The target is a PilZ domain-containing protein from Acidobacteriota.

Target sequence: MLVGNVILMGDRTSNDDSRGMSVRDRRFCIRYPFASDAVVLDLETGSRTEGVTSDLSMGGIFVCTSKPLPSNTRVRITLTRKDQKLDGLGMVRIVKPRIGMGIEFLDLEQPHYGVLRRWIEQLGKSR

Starting minibinder sequence: MSLVEKLREKLRERTPDEEQRAYADAYIDAYGDGGNEDDSYLKKMIKLAEKNKDDLIEAVEEYYDDPEQVYEFLDFIEVLTEYAESQ

Predicted starting complex, target first:
């Protein structure tokens, strides 16, 4: 019993998070090489940039482009590969000037969330 | 020899150890997916890499605070830029 540590800030969640999240955490943390066309629309300014993706996870995507948007920009992102489309809301989290930007998915439209899950499942299979 | 095969050959020359190059090989596979597209993603990435080589070098120094799998993306980009320069 850790009596002196009864109050833990920020991360004292139940074991249910640990049990269920450990497998899902690996899937959410794992980034897979993934190529698609990407169109990213800055929702504040209406600016658009286009690129090709490099990595995909359940939580986000990296878009390679010479014209990344600024960090903390809310965006609409559209990924297109082989007649499949993933469309939704994101937030630019990491910017590498002239190379690209990492975008966290905030909300995917329901049909496209299924596409994301299927892509990740296929990428996770051994080659 | 196909574009994919040329890039893999350059990657093997650059990073002879199979385990160390595995993620860069996976990027070549992902971009060279021969489904219905004939190297279109590779060509787009080569064009971006060719245009942005100096920026890529600067990005590597900043991005690799976490050296693990990020270095494999760099190896992929370096192979693309070397290929583009040889054309």
């Amino acid at each position: 019993m850790l009596v002196g540590n009864v109050i833990l800030m920020g991360d004292r969640t139940s074991n249910d998070d640990s049990r269920g999240m450990s497998v899902r955490d690996r899937r959410f943390c794992i980034r897979y090489p993934f190529a698609s066309d990407a169109v990213v629309l800055d929702l504040e300014t209406g600016s658009r940039t286009e690129g090709v993706t490099s990595d995909l996870s359940m939580g986000g995507i990296f878009v390679c482009t010479s014209k990344p948007l600024p960090s903390n920009t809310r965006v609409r992102i559209t990924l297109t590969r082989k007649d499949q489309k993933l469309d939704g809301l994101g937030m630019v989290r990491i910017v590498k000037p002239r190379i690209g930007m990492g975008i966290e998915f905030l909300d995917l439209e329901q049909p496209h969330y299924g596409v994301l899950r299927r892509w990740i499942e296929q990428l996770g299979k051994s080659r | 020899m196909s574009l994919v095969e040329k890039l893999r050959e350059k990657l093997r020359e650059r990073t002879p150890d199979e385990e160390q190059r595995a993620y860069a090989d996976a990027y070549i596979d992902a971009y060279g997916d021969g489904g219905n597209e004939d190297d279109s993603y590779l060509k787009k990435m080569i064009k971006l890499a060719e245009k942005n080589k100096d920026d890529l070098i600067e990005a590597v120094e900043e991005y690799y605070d976490d050296p693990e799998q990020v270095y494999e993306f760099l190896d992929f980009i370096e192979v693309l830029t070397e290929y583009a320069e040889s054309q």

All structures and effects described here are computed predictions, and none has been checked by experiment.

## Candidate 1

Q: Would you estimate that mutating Ala59 to Trp, in the binder's helix 3, improves, impairs or maintains binding?

A: It likely maintains binding, and the starting design remains the baseline. Alanine rests against target Ile99. Tryptophan keeps that contact and reaches target Phe62 and Lys96, while binder Tyr41 gains a hydrogen bond to the backbone of target Thr80. The added contacts bring no clear advantage.

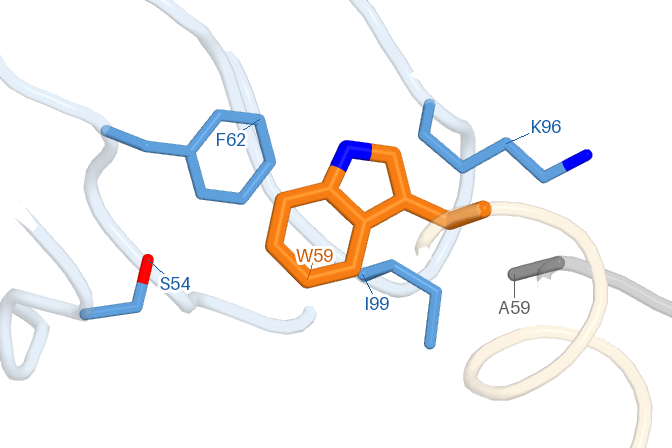
Ala59 to Trp near target Phe62, Lys96 and Ile99, with the old binder laid onto the new pose, the old side chain gray, the new one orange and target residues blue. Throughout, dashed lines are the polar contacts of just the one model drawn; only those that persist from model to model count as bonds in the text.

## Candidate 2

Q: How does Tyr41 to Trp, in helix 3, alter the way the binder recognises the target?

A: Predicted recognition is essentially unchanged, so the baseline stays. Both rings lie against target Ala35, Ser36 and Val52. In a shifted pose, tryptophan also meets target Arg81 and hydrogen-bonds to Asp37. This patch appears to accept either aromatic.

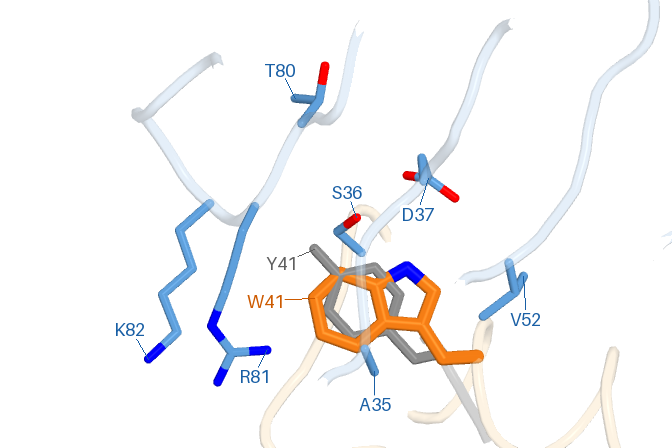
Tyr41 to Trp beside target Ala35, Ser36, Asp37, Val52 and Arg81.

## Candidate 3

Q: Before I order the binder with Tyr63 to Trp in helix 3, does it hurt binding?

A: No, it is predicted to be about neutral, and is not kept. Tyrosine hydrogen-bonds to target Arg31 and touches Lys96. With tryptophan the binder repositions, setting the ring against a largely hydrophobic target patch that includes Ile61, Phe62, Ile94 and Ile103. One set of contacts seems to compensate for the other.

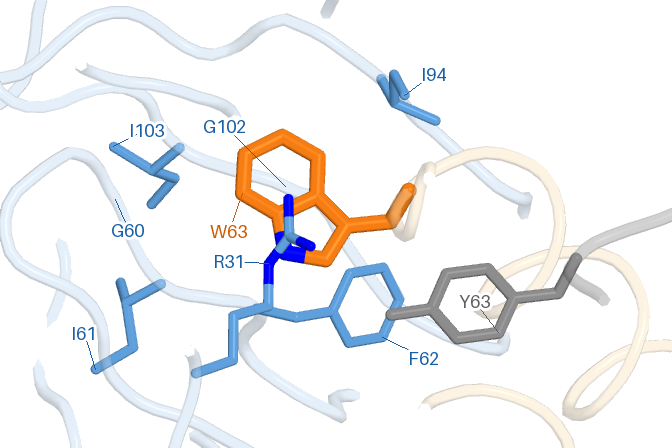
Tyr63 to Trp near target Arg31, Phe62 and Ile94, with the old binder laid onto the new pose.

## Candidate 4

Q: Is it correct that Phe73 to Tyr, in the binder's helix 4, outperforms the baseline?

A: No, predicted performance is on par, and phenylalanine stays. It sits against target Ser54 and Cys64, whereas tyrosine, in an altered pose, only grazes Ser54. This suggests that the ring's packing contributes little.

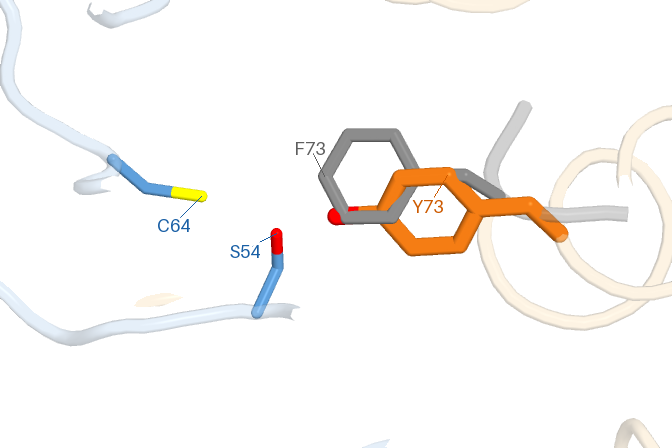
Phe73 to Tyr beside target Ser54 and Cys64.

## Candidate 5

Q: Is Tyr27 to Asn, in the binder's helix 2, likely to improve, impair or maintain binding?

A: It is predicted to impair binding severely, and is dropped. Tyrosine covers target Pro33, Ser54 and Asp55 and hydrogen-bonds to that aspartate. With asparagine, the binder cannot be placed reliably. Aromatic rings stack well on proline, and a short amide probably cannot supply the same surface or reach.

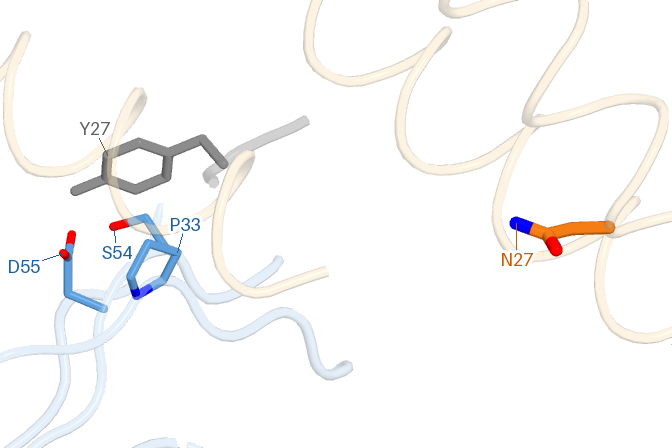
Tyr27 to Asn, laid onto the earlier pose, near target Pro33, Ser54 and Asp55.

## Candidate 6

Q: How does Val70 to Phe, in the binder's helix 4, affect recognition?

A: Modelled recognition is about the same, so valine stays. It only brushes target Arg31, and phenylalanine finds no lasting partner. Extra hydrophobic bulk seems to have little to engage here.

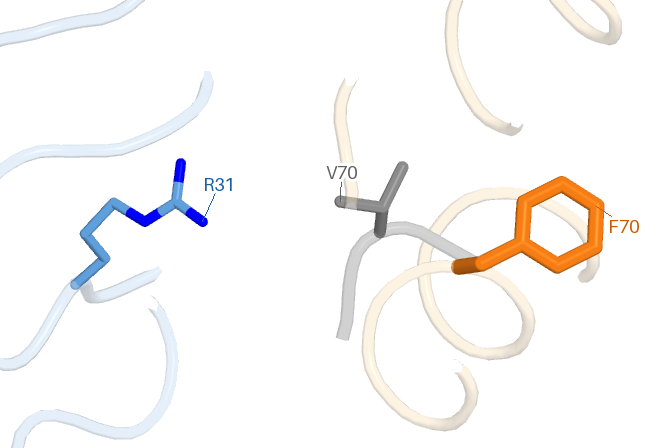
Val70 to Phe near target Arg31.

## Candidate 7

Q: Before Ala30 to Tyr, in the binder's helix 2, goes on the order sheet, does it hurt binding?

A: Yes, predicted binding suffers, and the baseline stands. Alanine's methyl group nestles against target Pro33, while the tyrosine variant has no dependable pose. A large ring may crowd this close approach.

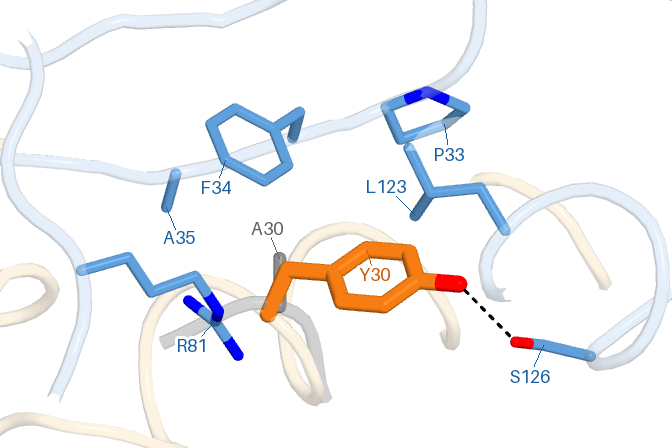
Ala30 to Tyr among target Pro33, Phe34, Ala35 and Arg81.

## Candidate 8

Q: Is it fair to say that Ala26 to Thr, in the binder's helix 2, beats the baseline?

A: No, the two are predicted to be level, and alanine stays. Threonine turns a glancing contact with target Pro33 into fuller packing. There appears to be room for a small branched side chain, but little reward.

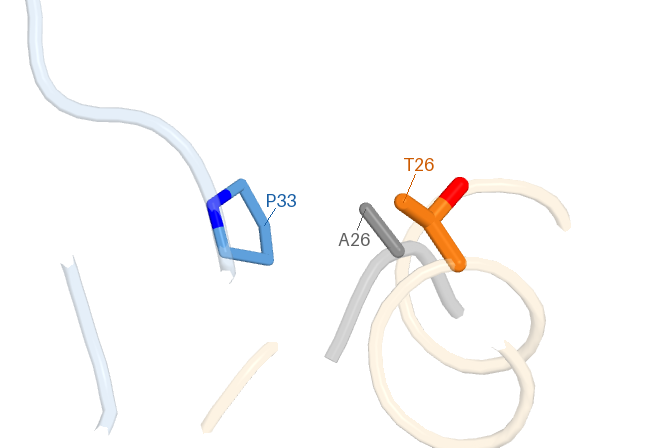
Ala26 to Thr beside target Pro33.

## Candidate 9

Q: Would you expect Tyr31 to Phe, in the binder's helix 2, to improve, impair or maintain binding?

A: It is expected to improve binding, and becomes the baseline. The ring keeps its contacts with target Ala35, Val52 and Ser54 but loses the hydrogen bond to the backbone of target Thr53. The pose adjusts, and binder Tyr63 reaches target Ile99. Perhaps that bond did not repay the cost of taking the hydroxyl out of water.

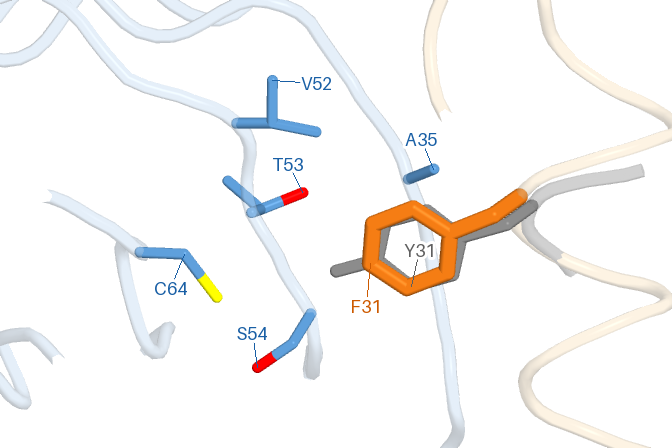
Tyr31 to Phe against target Ala35, Val52, Thr53 and Ser54.

## Candidate 10

Q: What does Ala30 to Gly, in the binder's helix 2, do to recognition?

A: Predicted recognition worsens, so alanine stays. Glycine removes the methyl that meets target Pro33, and the binder's placement becomes uncertain. Lost packing or a looser helix could be responsible. Since tyrosine also fares worse, the site seems to suit something small but not absent.

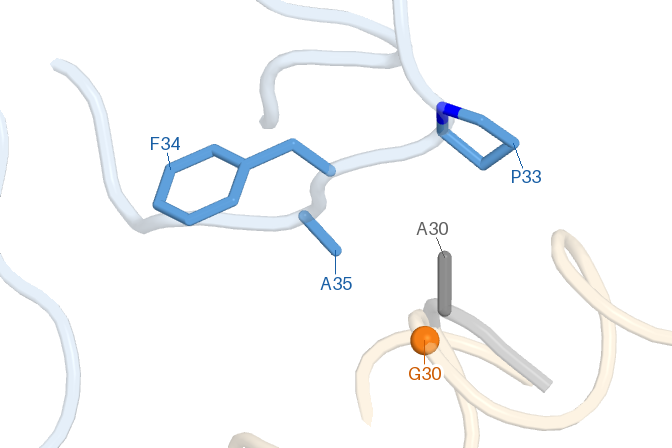
Ala30 to Gly beside target Pro33, Phe34 and Ala35.

## Candidate 11

Q: If I order a binder combining Asp33 to Glu (helix 2), Leu48 to Phe and Glu62 to Asp (helix 3), and Tyr64 to Leu (a loop), does binding suffer?

A: No, the set is predicted to help, and all four mutations are carried forward. In a shifted pose, binder Glu33 keeps the salt bridge to target Arg81 and adds one to Lys82. Binder Phe48 retains leucine's contacts with target Cys64 and Ser66 and also covers Thr65. Shortening binder residue 62 loses its salt bridge to target Arg98, and residue 64 has no stable contact before or after. No single mutation can be credited.

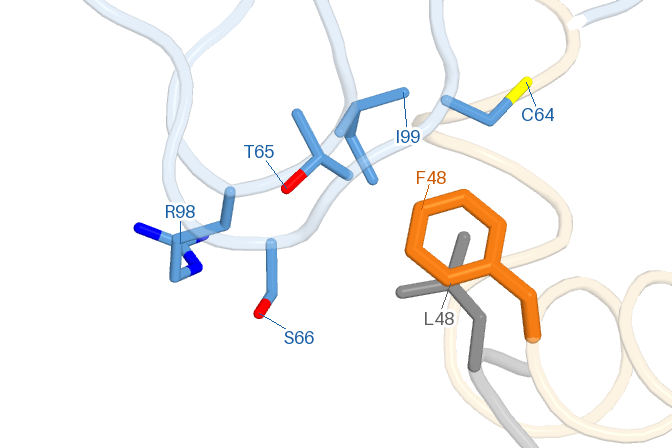
Leu48 to Phe against target Cys64, Thr65 and Ser66.

## Candidate 12

Q: Is it correct that Tyr71 to Glu, in the binder's helix 4, outperforms the baseline?

A: Yes, it is predicted to, and it becomes the new baseline. Neither side chain holds a contact with the target, so direct contacts do not explain the gain. Elsewhere, the backbone of binder Ala30 gains a hydrogen bond to target Arg81, while binder Glu33 stops packing against that arginine.

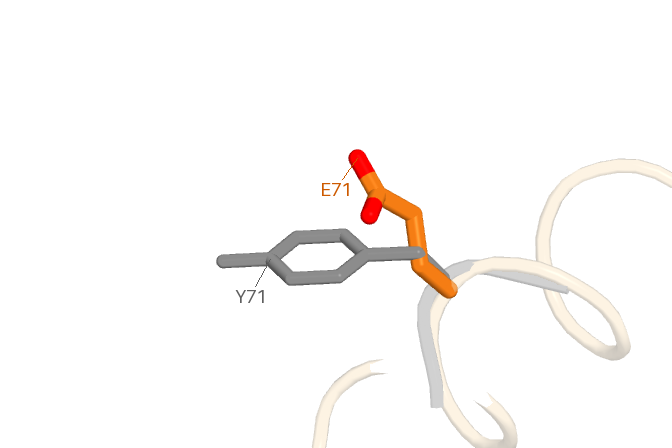
Tyr71 to Glu, with no target residue close enough to draw.

## Candidate 13

Q: Do you estimate that Phe73 to Lys, in the binder's helix 4, improves, impairs or maintains binding?

A: It likely improves binding, and is kept. In this baseline, phenylalanine only skims target Ser54. Lysine hydrogen-bonds to that serine and forms a salt bridge with target Asp55. Binder Tyr41 also gains a hydrogen bond to the backbone of target Asp37, though binder Tyr63 and Leu64 lose some packing. A flexible, positive side chain seems to suit this polar spot better than a ring.

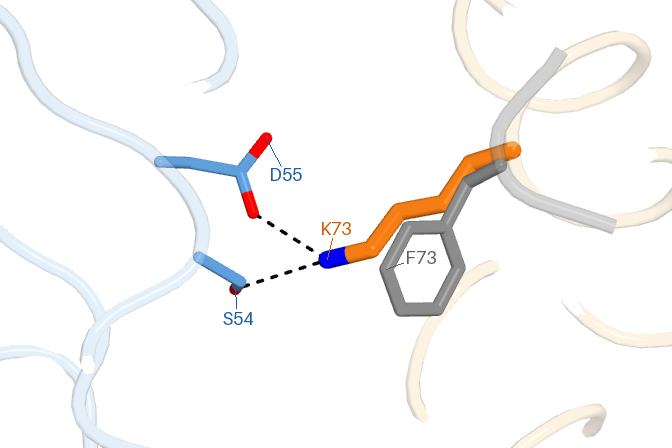
Phe73 to Lys beside target Ser54 and Asp55.

## Candidate 14

Q: How does Ala26 to Glu, in helix 2, change the binder's recognition of the target?

A: Predicted recognition worsens sharply, and alanine stays. Glutamate trades packing against target Pro33 for a salt bridge to Arg127. Binder Tyr27 loses its packing with target Asp55, binder Ala30 loses target Phe34, and binder Tyr41 loses its bond to the target backbone. Since threonine was tolerated earlier, the longer, charged side chain may be unseating helix 2.

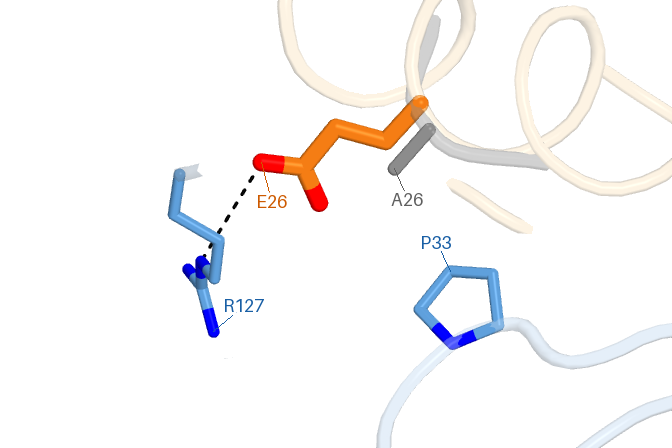
Ala26 to Glu near target Pro33 and Arg127.

## Candidate 15

Q: Before I order Tyr27 to Glu, Asp29 to Glu and Glu33 to Val in the binder's helix 2, plus Gln69 to Arg in helix 4, do they hurt binding?

A: Yes, predicted binding suffers greatly, and none is kept. No trustworthy pose emerges. In the baseline, binder Tyr27 and Gln69 both hydrogen-bond to target Asp55, while binder Asp29 and Glu33 make little contact. Putting a negative charge near that target aspartate is a plausible cause, but this candidate does not isolate it.

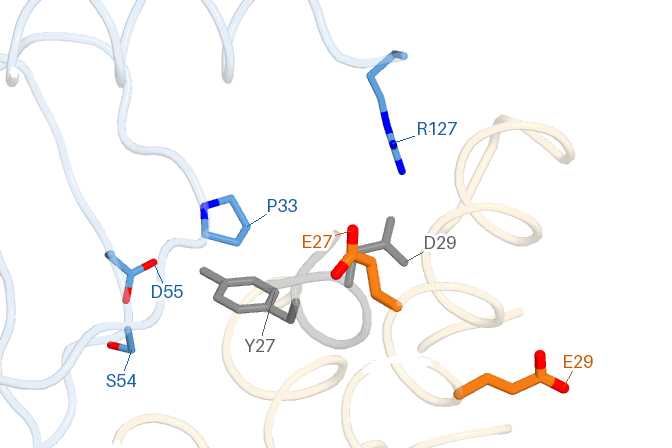
Tyr27 to Glu and Asp29 to Glu, laid onto the earlier pose, near target Pro33, Asp55 and Arg127.

## Candidate 16

Q: Is it true that Tyr27 to Asp alone, in the binder's helix 2, beats the baseline?

A: No, it is predicted to underperform by a wide margin, and is discarded. The tyrosine that meets target Pro33 and Asp55 is gone, and the binder finds no convincing position. Charge repulsion may contribute, but neutral asparagine also fares far worse, which points to loss of the tyrosine itself.

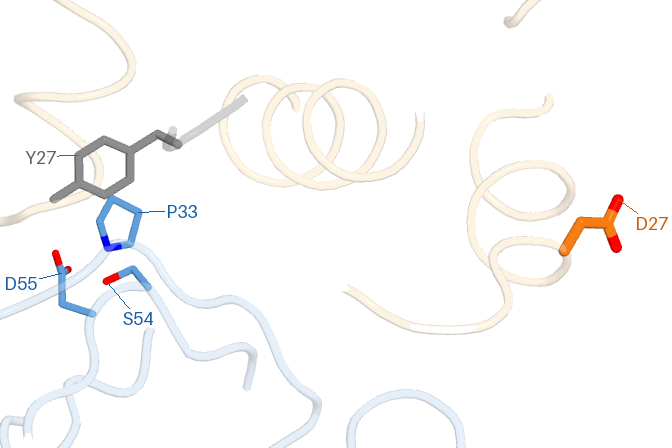
Tyr27 to Asp, laid onto the earlier pose, near target Pro33, Ser54 and Asp55.

## Candidate 17

Q: Would binder mutations Tyr23 to Arg and Phe31 to Tyr (helix 2), Gly34 to Arg (a loop) and Tyr63 to Leu (helix 3) together improve, impair or maintain binding?

A: They are predicted to impair it, so the baseline holds. Neither arginine engages the target firmly, and binder Tyr31 restores the backbone bond to target Thr53. Binder residue 63 exchanges its hydrogen bond to target Asp55 and contact with Phe62 for packing against target Met1, Ile94 and Lys96. Undoing the favorable mutation at binder position 31 may contribute, though the effects cannot be separated.

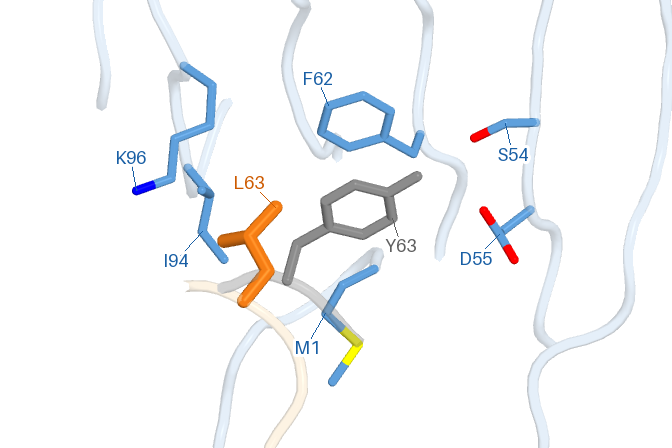
Tyr63 to Leu among target Met1, Asp55, Phe62, Ile94 and Lys96.

## Candidate 18

Q: How does recognition respond to Tyr27 to Val, Ala30 to Glu and Phe31 to Val in the binder's helix 2, with Asp62 to Glu in helix 3?

A: Modelled recognition becomes far worse, and the set is dropped. The binder shifts, its Val27 keeping target Pro33 but losing Asp55, and its Val31 scarcely reaching target Ala35. Binder Glu62 loses the salt bridge to target Lys96. Binder Glu30 gains one to target Arg81 and bonds to the backbone of Ala35, apparently too little to offset the combined losses.

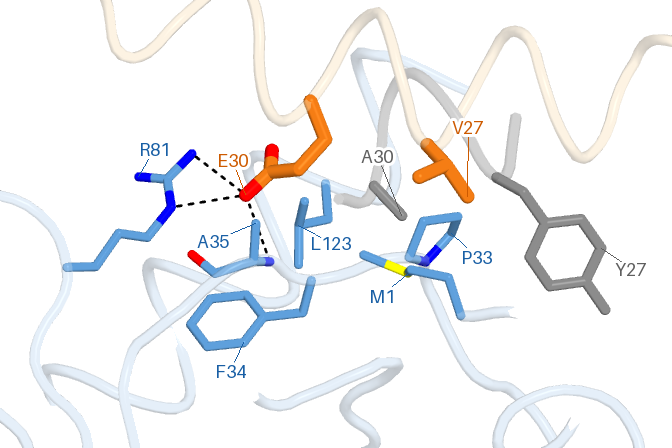
Ala30 to Glu and Tyr27 to Val near target Pro33, Phe34, Ala35 and Arg81, with the old binder laid onto the new pose.

## Candidate 19

Q: Before I order Ala22 to Gln, Phe31 to Arg and Glu33 to Asp in the binder's helix 2, with Ala59 to Gly in helix 3, do they hurt binding?

A: Yes, predicted binding suffers badly, and the baseline stands. Binder Arg31 keeps target Ala35 but loses Ser54, and binder Gly59 gives up most of the packing against target Lys96 and Ile99. Binder positions 22 and 33 lose faint contacts. As the pose moves, binder Tyr27 separates from target Asp55. Reduced nonpolar packing on both helices may be responsible, but no one mutation can be blamed.

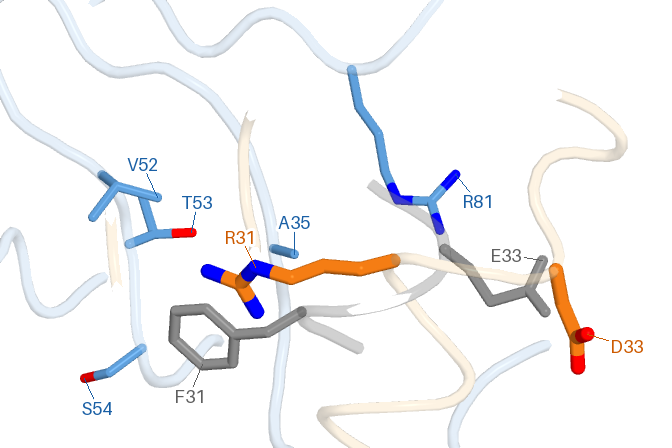
Phe31 to Arg and Glu33 to Asp near target Ala35, Ser54 and Arg81.

## What the predictions favor

The best design carries Tyr31 to Phe, Asp33 to Glu, Leu48 to Phe, Glu62 to Asp, Tyr64 to Leu, Tyr71 to Glu and Phe73 to Lys, and is predicted to bind far better than the start.

Final sequence: MSLVEKLREKLRERTPDEEQRAYADAYIDAFGEGGNEDDSYLKKMIKFAEKNKDDLIEAVEDYLDDPEQVEEKLDFIEVLTEYAESQ

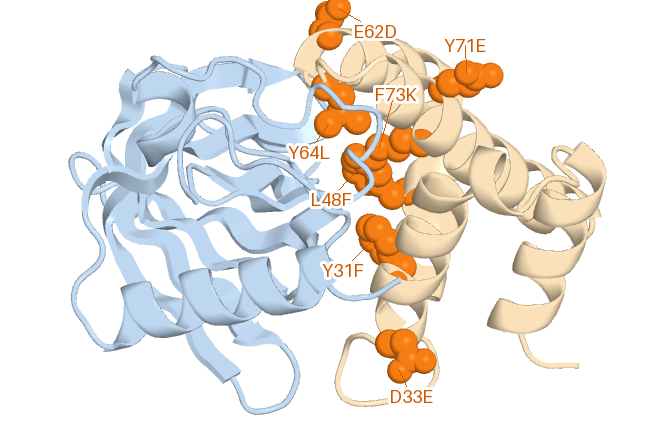
The whole final complex, with the target pale blue, the binder pale orange and side chains that differ from the start as orange spheres.

The clearest preferences lie on the binder's helix 2. The predictions favor tyrosine at 27 to span target Pro33 and Asp55, a small uncharged residue at 26 and alanine at 30 beside that proline, and phenylalanine at 31 against target Ala35 and Ser54. On helix 4, they favor lysine at 73, facing target Ser54 and Asp55, and glutamate over tyrosine at 71, for reasons that remain unclear.

On helix 3, either tyrosine or tryptophan serves at 41 and 63. Binder Met45, Phe48, Leu56 and Ala59 cover the target surface around Cys64 and Ile99, while binder Lys44, Asp55 and Asp62 pair with target Asp37, Arg98 and Lys96 respectively, though most of these contacts are not tested individually.

The predictions argue against replacing binder Tyr27 with a short polar residue, putting glycine or a bulky ring at 30, or placing glutamate at 26. Extra contacts alone do not reliably help, especially when they come at the expense of the close fit around target Pro33.